User: The target is a putative manganese-dependent inorganic pyrophosphatase from Bacteroidota, possibly just one domain of it: MKKREPVSNIMTNKVYSVQENAPLQEVVALFRKHKIRHIPVLDGNKVSGIISRTDINRLTFGALFENQEGADEAVLEILTVPQVMTGKPKMVNSNDSIRDVAEIFANEEFHALPVVDGEELKGIVTTTDIIKYMLEQY

The starting design is a 63-residue minibinder: HKSIEDMTLEELIELAIERYAEKEILEAEDPEEALEELKKEYPELTERFERVFDRVLEERANQ

Computed backbone of the complex, before any changes:
């Protein structure tokens, strides 16, 4: 059995996040600017939700990132972050093991998890991070 | 059918990779393009991605 290596060793430290009261246009802008698929949502310092690129695509029937039209922009002005996000997201602590994360990804439909210390967001761990970790072992 | 608790870390990671690839292929507008993108990003995993692709297509044909 391998030693228990903490998830903080492999997680993505530079996390793009938004506050619950941020306009949804900010979320879209982050997805357009960065090669990311998930954005944690904060209520102050506390993680309160997560939004995926797929969540945004459903609002626009998949067209938003390829085509921009006024109707798509109007939908973003009507909806709020809490209305779109997954609330009470599955999370892990920075001291949890890579095995704990692998078990979640193997057993669940989640491919990204916020990593916290107490209530404070420290990073995000993804299946991509797990792949990179595995490849480094060979 | 081995339970999660009995799997090694390597087995869990392999399963997580397969579920990730399966999702990418199933949700893609063009599954063949999705496979090629996975192989381009992680060429070391080409055989795994191809097995997942074949399995997904076979399961759809058996519906």
């Amino acid at each position: 059995m391998k030693k228990r290596e903490p998830v903080s060793n492999i997680m993505t430290n530079k996390v793009y996040s938004v506050q619950e009261n941020a306009p949804l246009q900010e979320v879209v802008a982050l997805f357009r600017k960065h090669k990311i698929r998930h954005i944690p949502v904060l209520d102050g310092n506390k993680v309160s939700g997560i939004i995926s690129r797929t969540d945004i695509n459903r609002l626009t029937f998949g067209a938003l990132f390829e085509n921009q039209e006024g109707a798509d922009e109007a939908v973003l002005e009507i909806l709020t972050v809490p209305q779109v996000m997954t609330g009470k997201p599955k999370m892990v602590n920075s001291n949890d093991s890579i095995r704990d994360v692998a078990e979640i990804f193997a057993n669940e439909e989640f491919h990204a998890l916020p990593v916290v210390d107490g209530e404070e967001l420290k990073g995000i761990v993804t299946t991509t991070d797990i792949i990179k970790y595995m490849l480094e072992q060979y | 059918h081995k339970s999660i608790e009995d799997m090694t870390l390597e087995e869990l990671i392999e399963l997580a990779i397969e579920r990730y690839a399966e999702k990418e292929i199933l949700e893609a507008e063009d599954p063949e393009e999705a496979l090629e993108e996975l192989k381009k990003e992680y060429p070391e995993l080409t055989e795994r991605f191809e097995r997942v692709f074949d399995r997904v297509l076979e399961e759809r044909a058996n519906q």

How does it sit on the target?

Advisor: Mainly through its first helix. Binder Leu9, Leu12, Leu15 and Ala16 lie along the target helix spanning Ile98 to Ala106, while binder Ile13 and Ile17 meet a hydrophobic patch of target Ile130, Ile131 and Met134. The binder's opening loop hydrogen-bonds through its backbone to target Arg99. All structures and outcomes here are computed, not measured.

User: Take that design as the baseline. Binder Leu9 rests against target Ile98 and Arg99. What is the net effect of p.Leu9Pro on binding?

Advisor: A predicted net loss, with no reliable placement on the target. Proline shortens the side chain and constrains the backbone, either of which may unsettle this end of the helix.

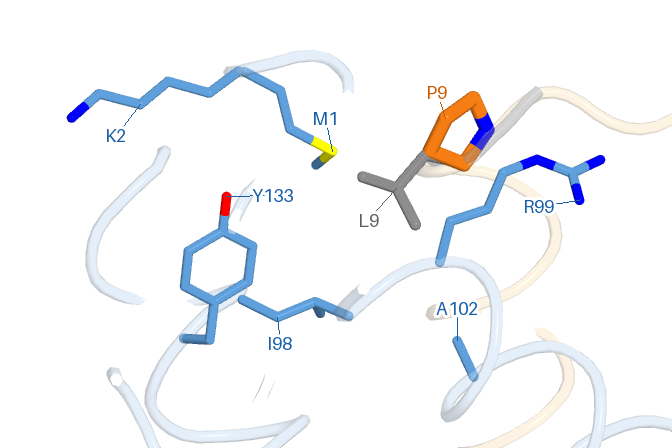
The p.Leu9Pro site, with the old side chain gray, the new one orange, and target residues including Ile98 and Arg99 blue. Here and below, any dashes link polar atoms that lie close in one sampled model; the text goes by what most predictions agree on, which may be fewer bonds.

User: Binder Leu57, in the third helix, has no lasting target contact. Which binds more tightly, p.Leu57Met or the baseline?

Advisor: Neither; they look equivalent in the predictions. Methionine makes no lasting contact either, which probably explains the tie. Only improvements are carried forward, so leucine stays.

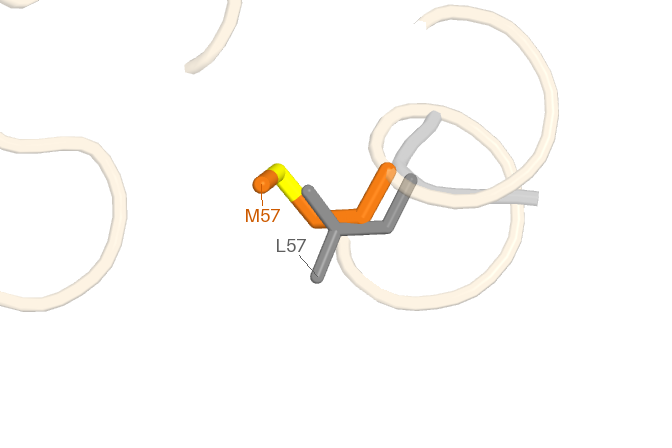
The p.Leu57Met site, with the old binder overlaid on the new pose and no target residue near enough to draw.

User: Binder Thr8, in the opening loop, grazes target Arg99, and neighbouring Leu9 touches target Ile98 and Arg99. What affinity change is expected for p.Thr8Gln + p.Leu9Trp?

Advisor: A predicted decrease, and no dependable bound arrangement emerges. Tryptophan may be too bulky here, though its effect cannot be separated from that of glutamine.

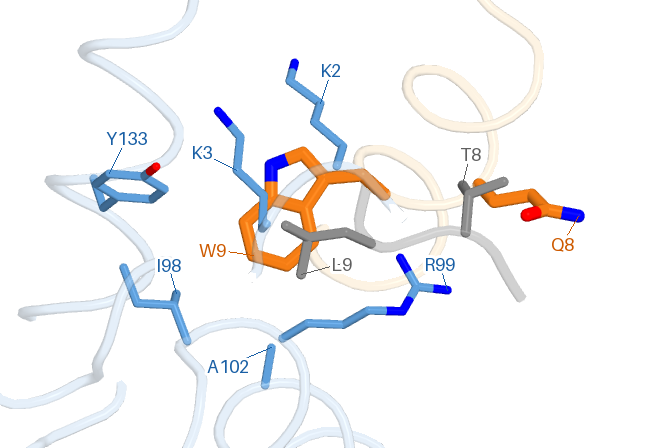
Replacements p.Thr8Gln + p.Leu9Trp near target Ile98, Arg99 and Tyr133.

User: Binder Glu24, in the first helix, forms a salt bridge with target Arg37. How does p.Glu24Asp rate?

Advisor: Most likely neutral for predicted binding. Aspartate keeps the salt bridge, suggesting that the flexible arginine accommodates a shorter acid.

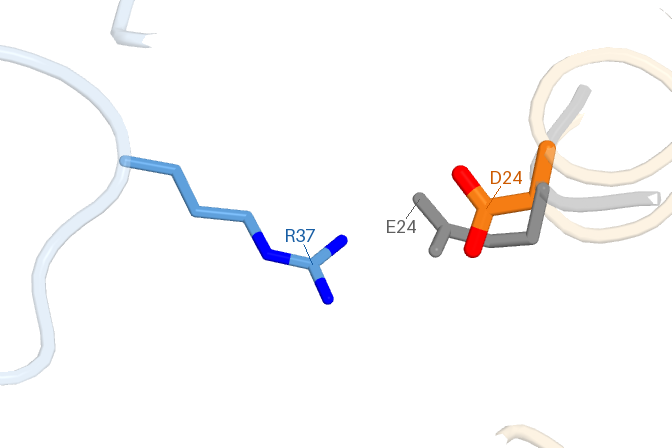
Replacement p.Glu24Asp beside target Arg37.

User: Binder Ile17, midway along that helix, touches target Ile131 and Met134. What is the net effect of p.Ile17Val?

Advisor: No net effect is predicted. Valine keeps target Ile131 but loses Met134, while binder Ala16 picks up target Ala106. Isoleucine's extra carbon seems dispensable.

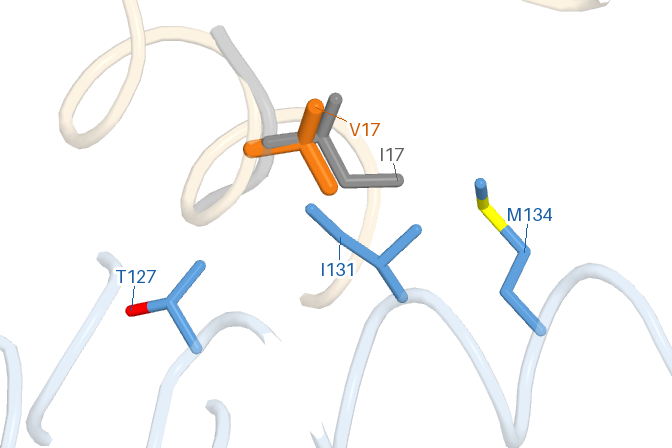
Replacement p.Ile17Val with target Thr127, Ile131 and Met134.

User: Binder Glu14, also in the first helix, only brushes target Met134. Which binds more tightly, p.Glu14Met or the baseline?

Advisor: The variant, according to the predictions. The new methionine settles against target Met134, and a flexible nonpolar chain plausibly suits that hydrophobic surface better than a carboxylate. This becomes the baseline.

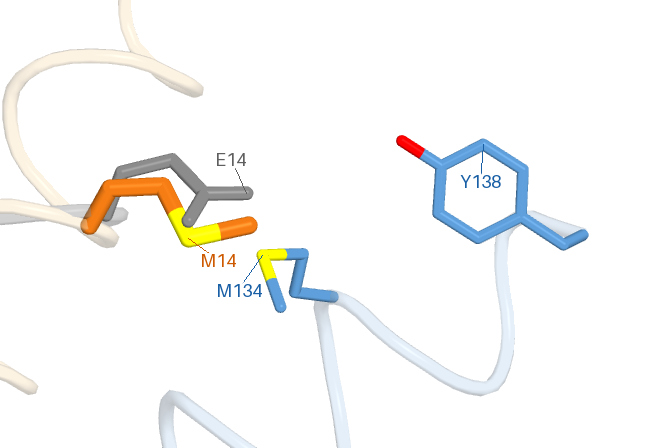
Replacement p.Glu14Met near target Met134 and Tyr138.

User: Further along, binder Lys23 leans on target His111. What affinity change is expected for p.Lys23Asp?

Advisor: None to speak of is predicted. Aspartate keeps that contact and adds a hydrogen bond to the histidine, while binder Tyr20 and Glu27 gain packing against target Thr128 and Thr54, respectively. The cost of stripping water from the acid may offset these gains. Lysine stays.

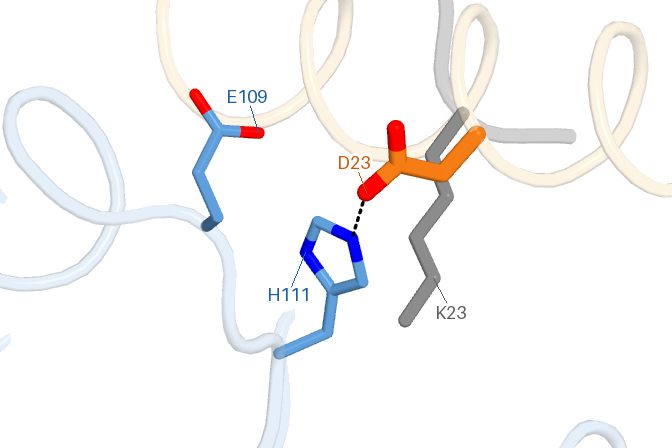
Replacement p.Lys23Asp with target Glu109 and His111.

User: Binder Ile4, in the opening loop, lies against target Glu103 and Asn107. How would you rate p.Ile4Arg?

Advisor: Probably neutral, as modelled. Arginine retains both contacts and hydrogen-bonds to target Asn107, while its backbone bonds to target Arg99. Such bonds may do little more than replace bonds to water.

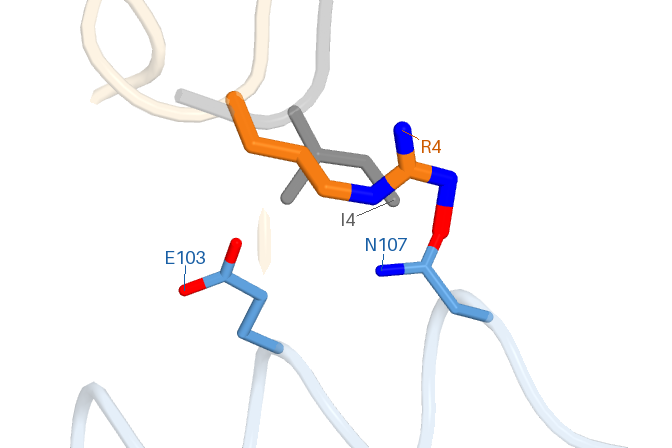
Replacement p.Ile4Arg beside target Glu103 and Asn107.

User: Binder Glu27, late in the first helix, hydrogen-bonds to target Thr54 and forms a salt bridge with target Arg58. What is the net effect of p.Glu27Asp?

Advisor: No net change in computed binding. The shorter acid loses both interactions and merely skims target Thr54, so they probably contribute little.

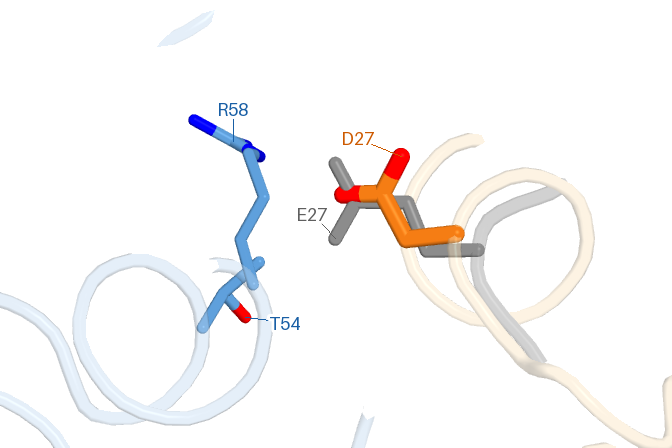
Replacement p.Glu27Asp near target Thr54 and Arg58.

User: Binder Leu12, in the first helix, nestles against target Arg99 and Glu103. Which binds more tightly, p.Leu12Phe or the baseline?

Advisor: The baseline, by a large predicted margin. The variant cannot be placed with confidence, which suggests that a space suited to leucine cannot take a rigid aromatic ring.

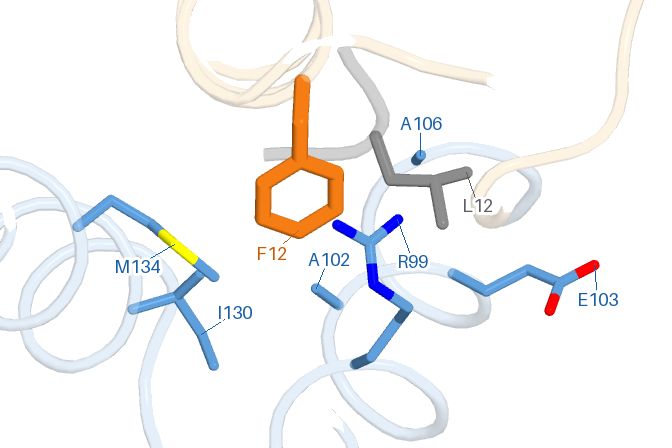
Replacement p.Leu12Phe among target residues including Arg99, Ala102 and Glu103.

User: Binder Leu15 touches target Ala106, and binder Ala16 touches target Phe105 and Ala106. What affinity change is expected for p.Leu15Pro + p.Ala16Arg?

Advisor: A computed decrease, with a shifted pose. Binder Pro15 has no stable contact, while Arg16 lies against target Ala106 and Glu109 and bonds to the backbone of target Glu108 and Glu109. Binder Leu9, Glu10 and Ile13 gain target Tyr133, Met134 and Phe105, respectively. However, binder Ile13 and Ile17 lose target Met134, and binder Arg19 loses its packing against target Ala106. Proline may distort the helix, or arginine may pry it from its seat.

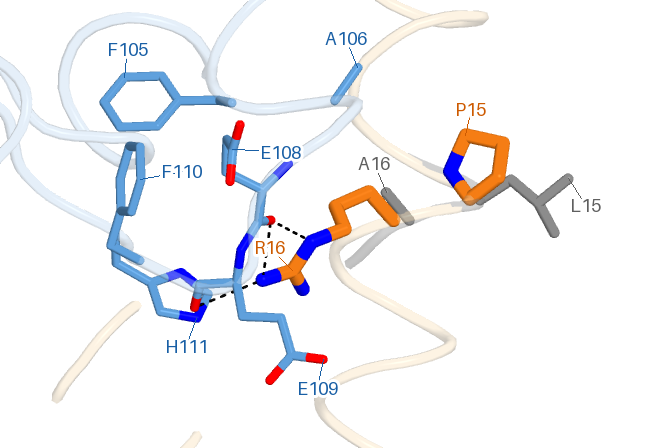
Replacements p.Leu15Pro + p.Ala16Arg near target Phe105, Ala106, Glu108 and Glu109, with the old binder overlaid on the new pose.

User: Binder Ile17 still meets target Ile131 and Met134. What is the net effect of p.Ile17Leu?

Advisor: A net loss in predicted binding, without a trustworthy pose. Leucine matches isoleucine in size, and valine is tolerated, so branching farther from the backbone may put bulk where there is little room.

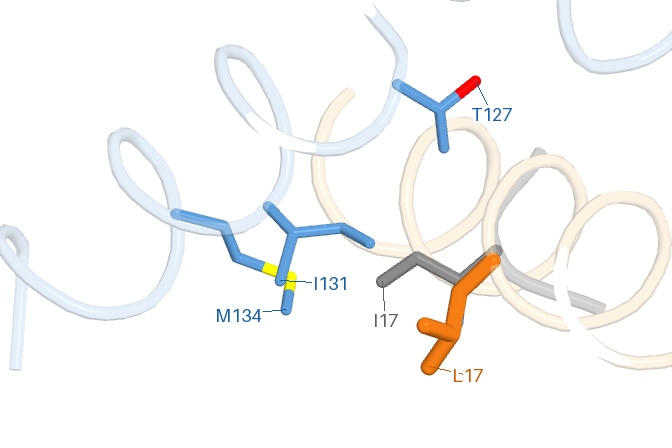
Replacement p.Ile17Leu with target Thr127, Ile131 and Met134.

User: Binder Leu15 contacts target Ala106, and binder Tyr42, in a loop, contacts target Ile131. Which binds more tightly, p.Leu15Phe + p.Tyr42Phe or the baseline?

Advisor: The baseline is predicted to. Binder Phe15 keeps target Ala106, and binder Phe42 spreads across target Thr128, Ile131, Lys132 and Leu135. These contacts do not explain the loss, and neither replacement can be blamed alone.

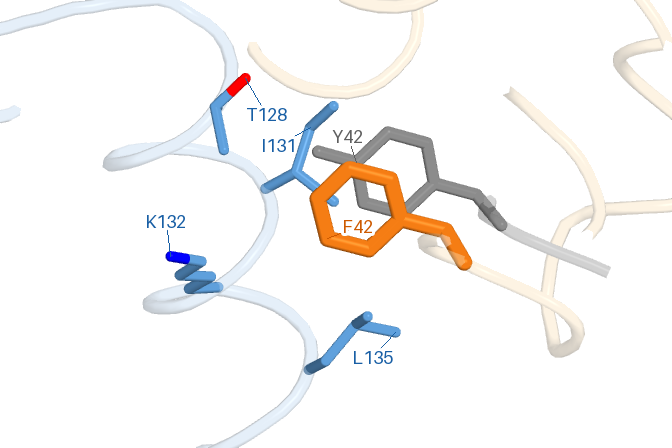
Replacement p.Tyr42Phe with target Thr128, Ile131, Lys132 and Leu135.

User: In the baseline, binder Ile4 touches target Glu103 and Asn107, and binder Leu9 touches target Arg99. What affinity change is expected for p.Ile4Phe + p.Leu9Ile?

Advisor: Essentially none is expected. Binder Phe4 keeps both partners, adding target Ala106 and a backbone hydrogen bond to target Arg99. Binder Ile9 still meets that arginine, and binder Leu45 gains target Met134. The loop position seems permissive, and isoleucine may be a fair substitute for leucine. Neither is kept.

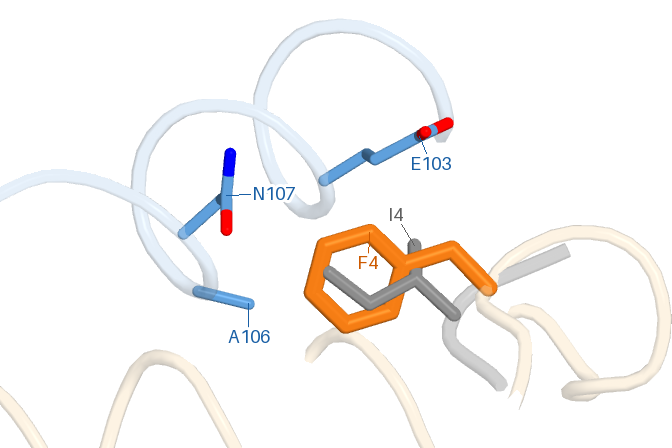
Replacement p.Ile4Phe beside target Glu103, Ala106 and Asn107.

User: Binder Tyr20, in the first helix, sits against target His111 and Thr127. How does p.Tyr20Trp rate?

Advisor: Most likely beneficial, by the predictions. Tryptophan holds both contacts and extends to target Thr128 and Ile131, so its broader ring probably covers this surface more fully. It joins Met14 in the baseline.

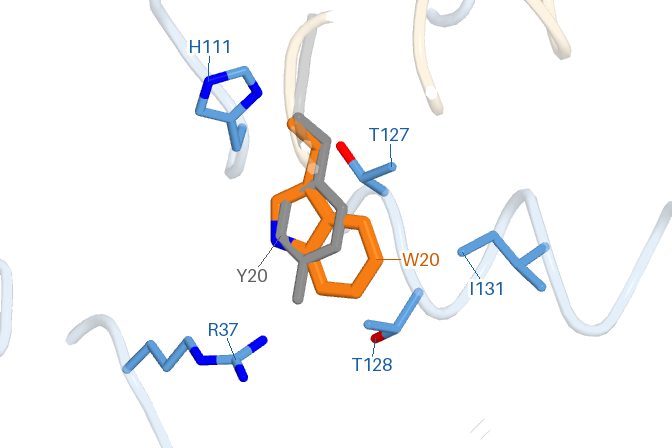
Replacement p.Tyr20Trp among target Arg37, His111, Thr127, Thr128 and Ile131.

User: Binder Glu24 has its salt bridge to target Arg37. What is the net effect of p.Glu24Trp?

Advisor: A modelled net loss. Tryptophan lies against the arginine but cannot form the salt bridge. Since aspartate is tolerated, negative charge appears more useful here than bulk.

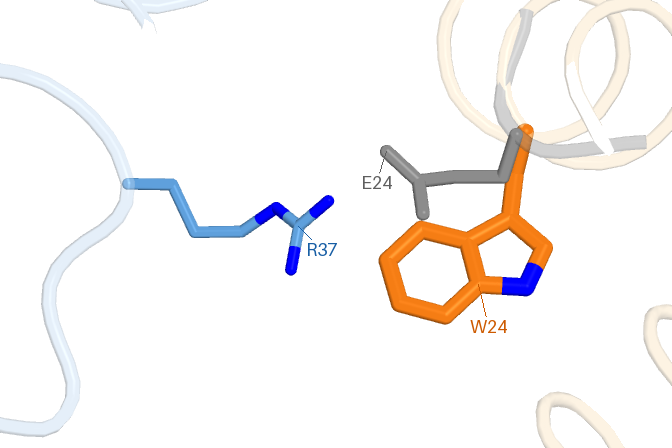
Replacement p.Glu24Trp beside target Arg37.

User: Binder Ile17 touches target Ile131 and Met134, and binder Tyr42 also touches that Ile131. Which binds more tightly, p.Ile17Ala + p.Tyr42Phe or the baseline?

Advisor: The variant, by a large predicted margin, so both replacements are kept. Binder Ala17 retains only target Ile131, while binder Phe42 covers target Thr128, Ile131, Lys132 and Leu135. Binder Glu10 gains target Met134 and Tyr138, and binder Ile13 gains target Ile131. Small, helix-friendly alanine and a ring without its hydroxyl may allow closer seating. Neither earns sole credit, and Phe42 makes the same contacts in the losing variant with Phe15.

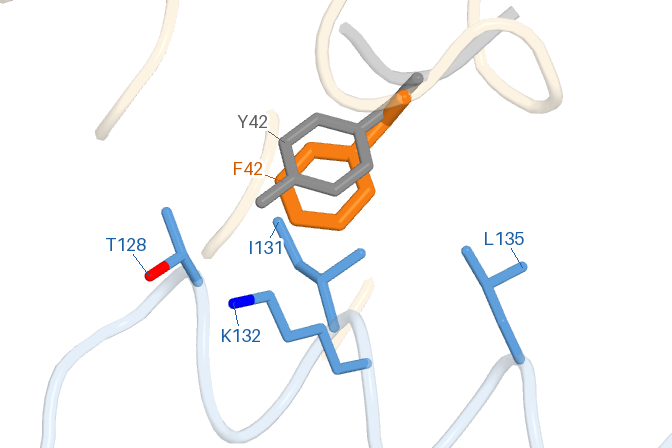
Replacement p.Tyr42Phe near target Thr128, Ile131, Lys132 and Leu135.

User: Which design comes out best overall?

Advisor: The one carrying p.Glu14Met + p.Ile17Ala + p.Tyr20Trp + p.Tyr42Phe. It is predicted to bind far better than the starting design, with a confidently modelled interface.

Its sequence is: HKSIEDMTLEELIMLAAERWAEKEILEAEDPEEALEELKKEFPELTERFERVFDRVLEERANQ

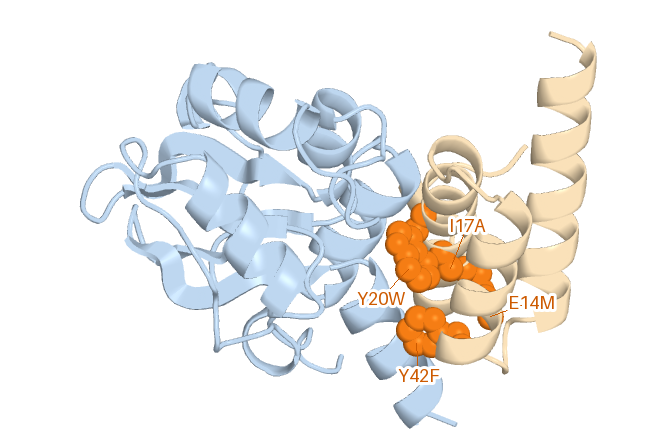
The whole final complex, with the target pale blue, the binder pale orange and side chains that differ from the start as orange spheres.

User: What does this target want from a binder?

Advisor: The predictions favor a closely fitted hydrophobic helix face. Binder Leu9, Leu12, Leu15 and Ala16 follow the target from Arg99 to Ala106, where moderate aliphatic side chains and a small residue at position 16 appear suitable. Binder Ile13 and Met14 cover target Met134, and a broad aromatic at position 20 spans target His111 and Ile131. Alanine at 17 and phenylalanine at 42 are favored as a pair.

Around that core, the predictions favor an acid at binder position 24, although in the final model it is binder Glu41 that pairs with target Arg37. Extra hydrogen bonds from positions 4 and 23 bring no predicted gain. The changes to avoid are proline in the first helix, an aromatic ring at 12, leucine at 17 and tryptophan at 24. Bulky residues at 9, 15 and 16 also look risky, though that evidence comes only from paired replacements.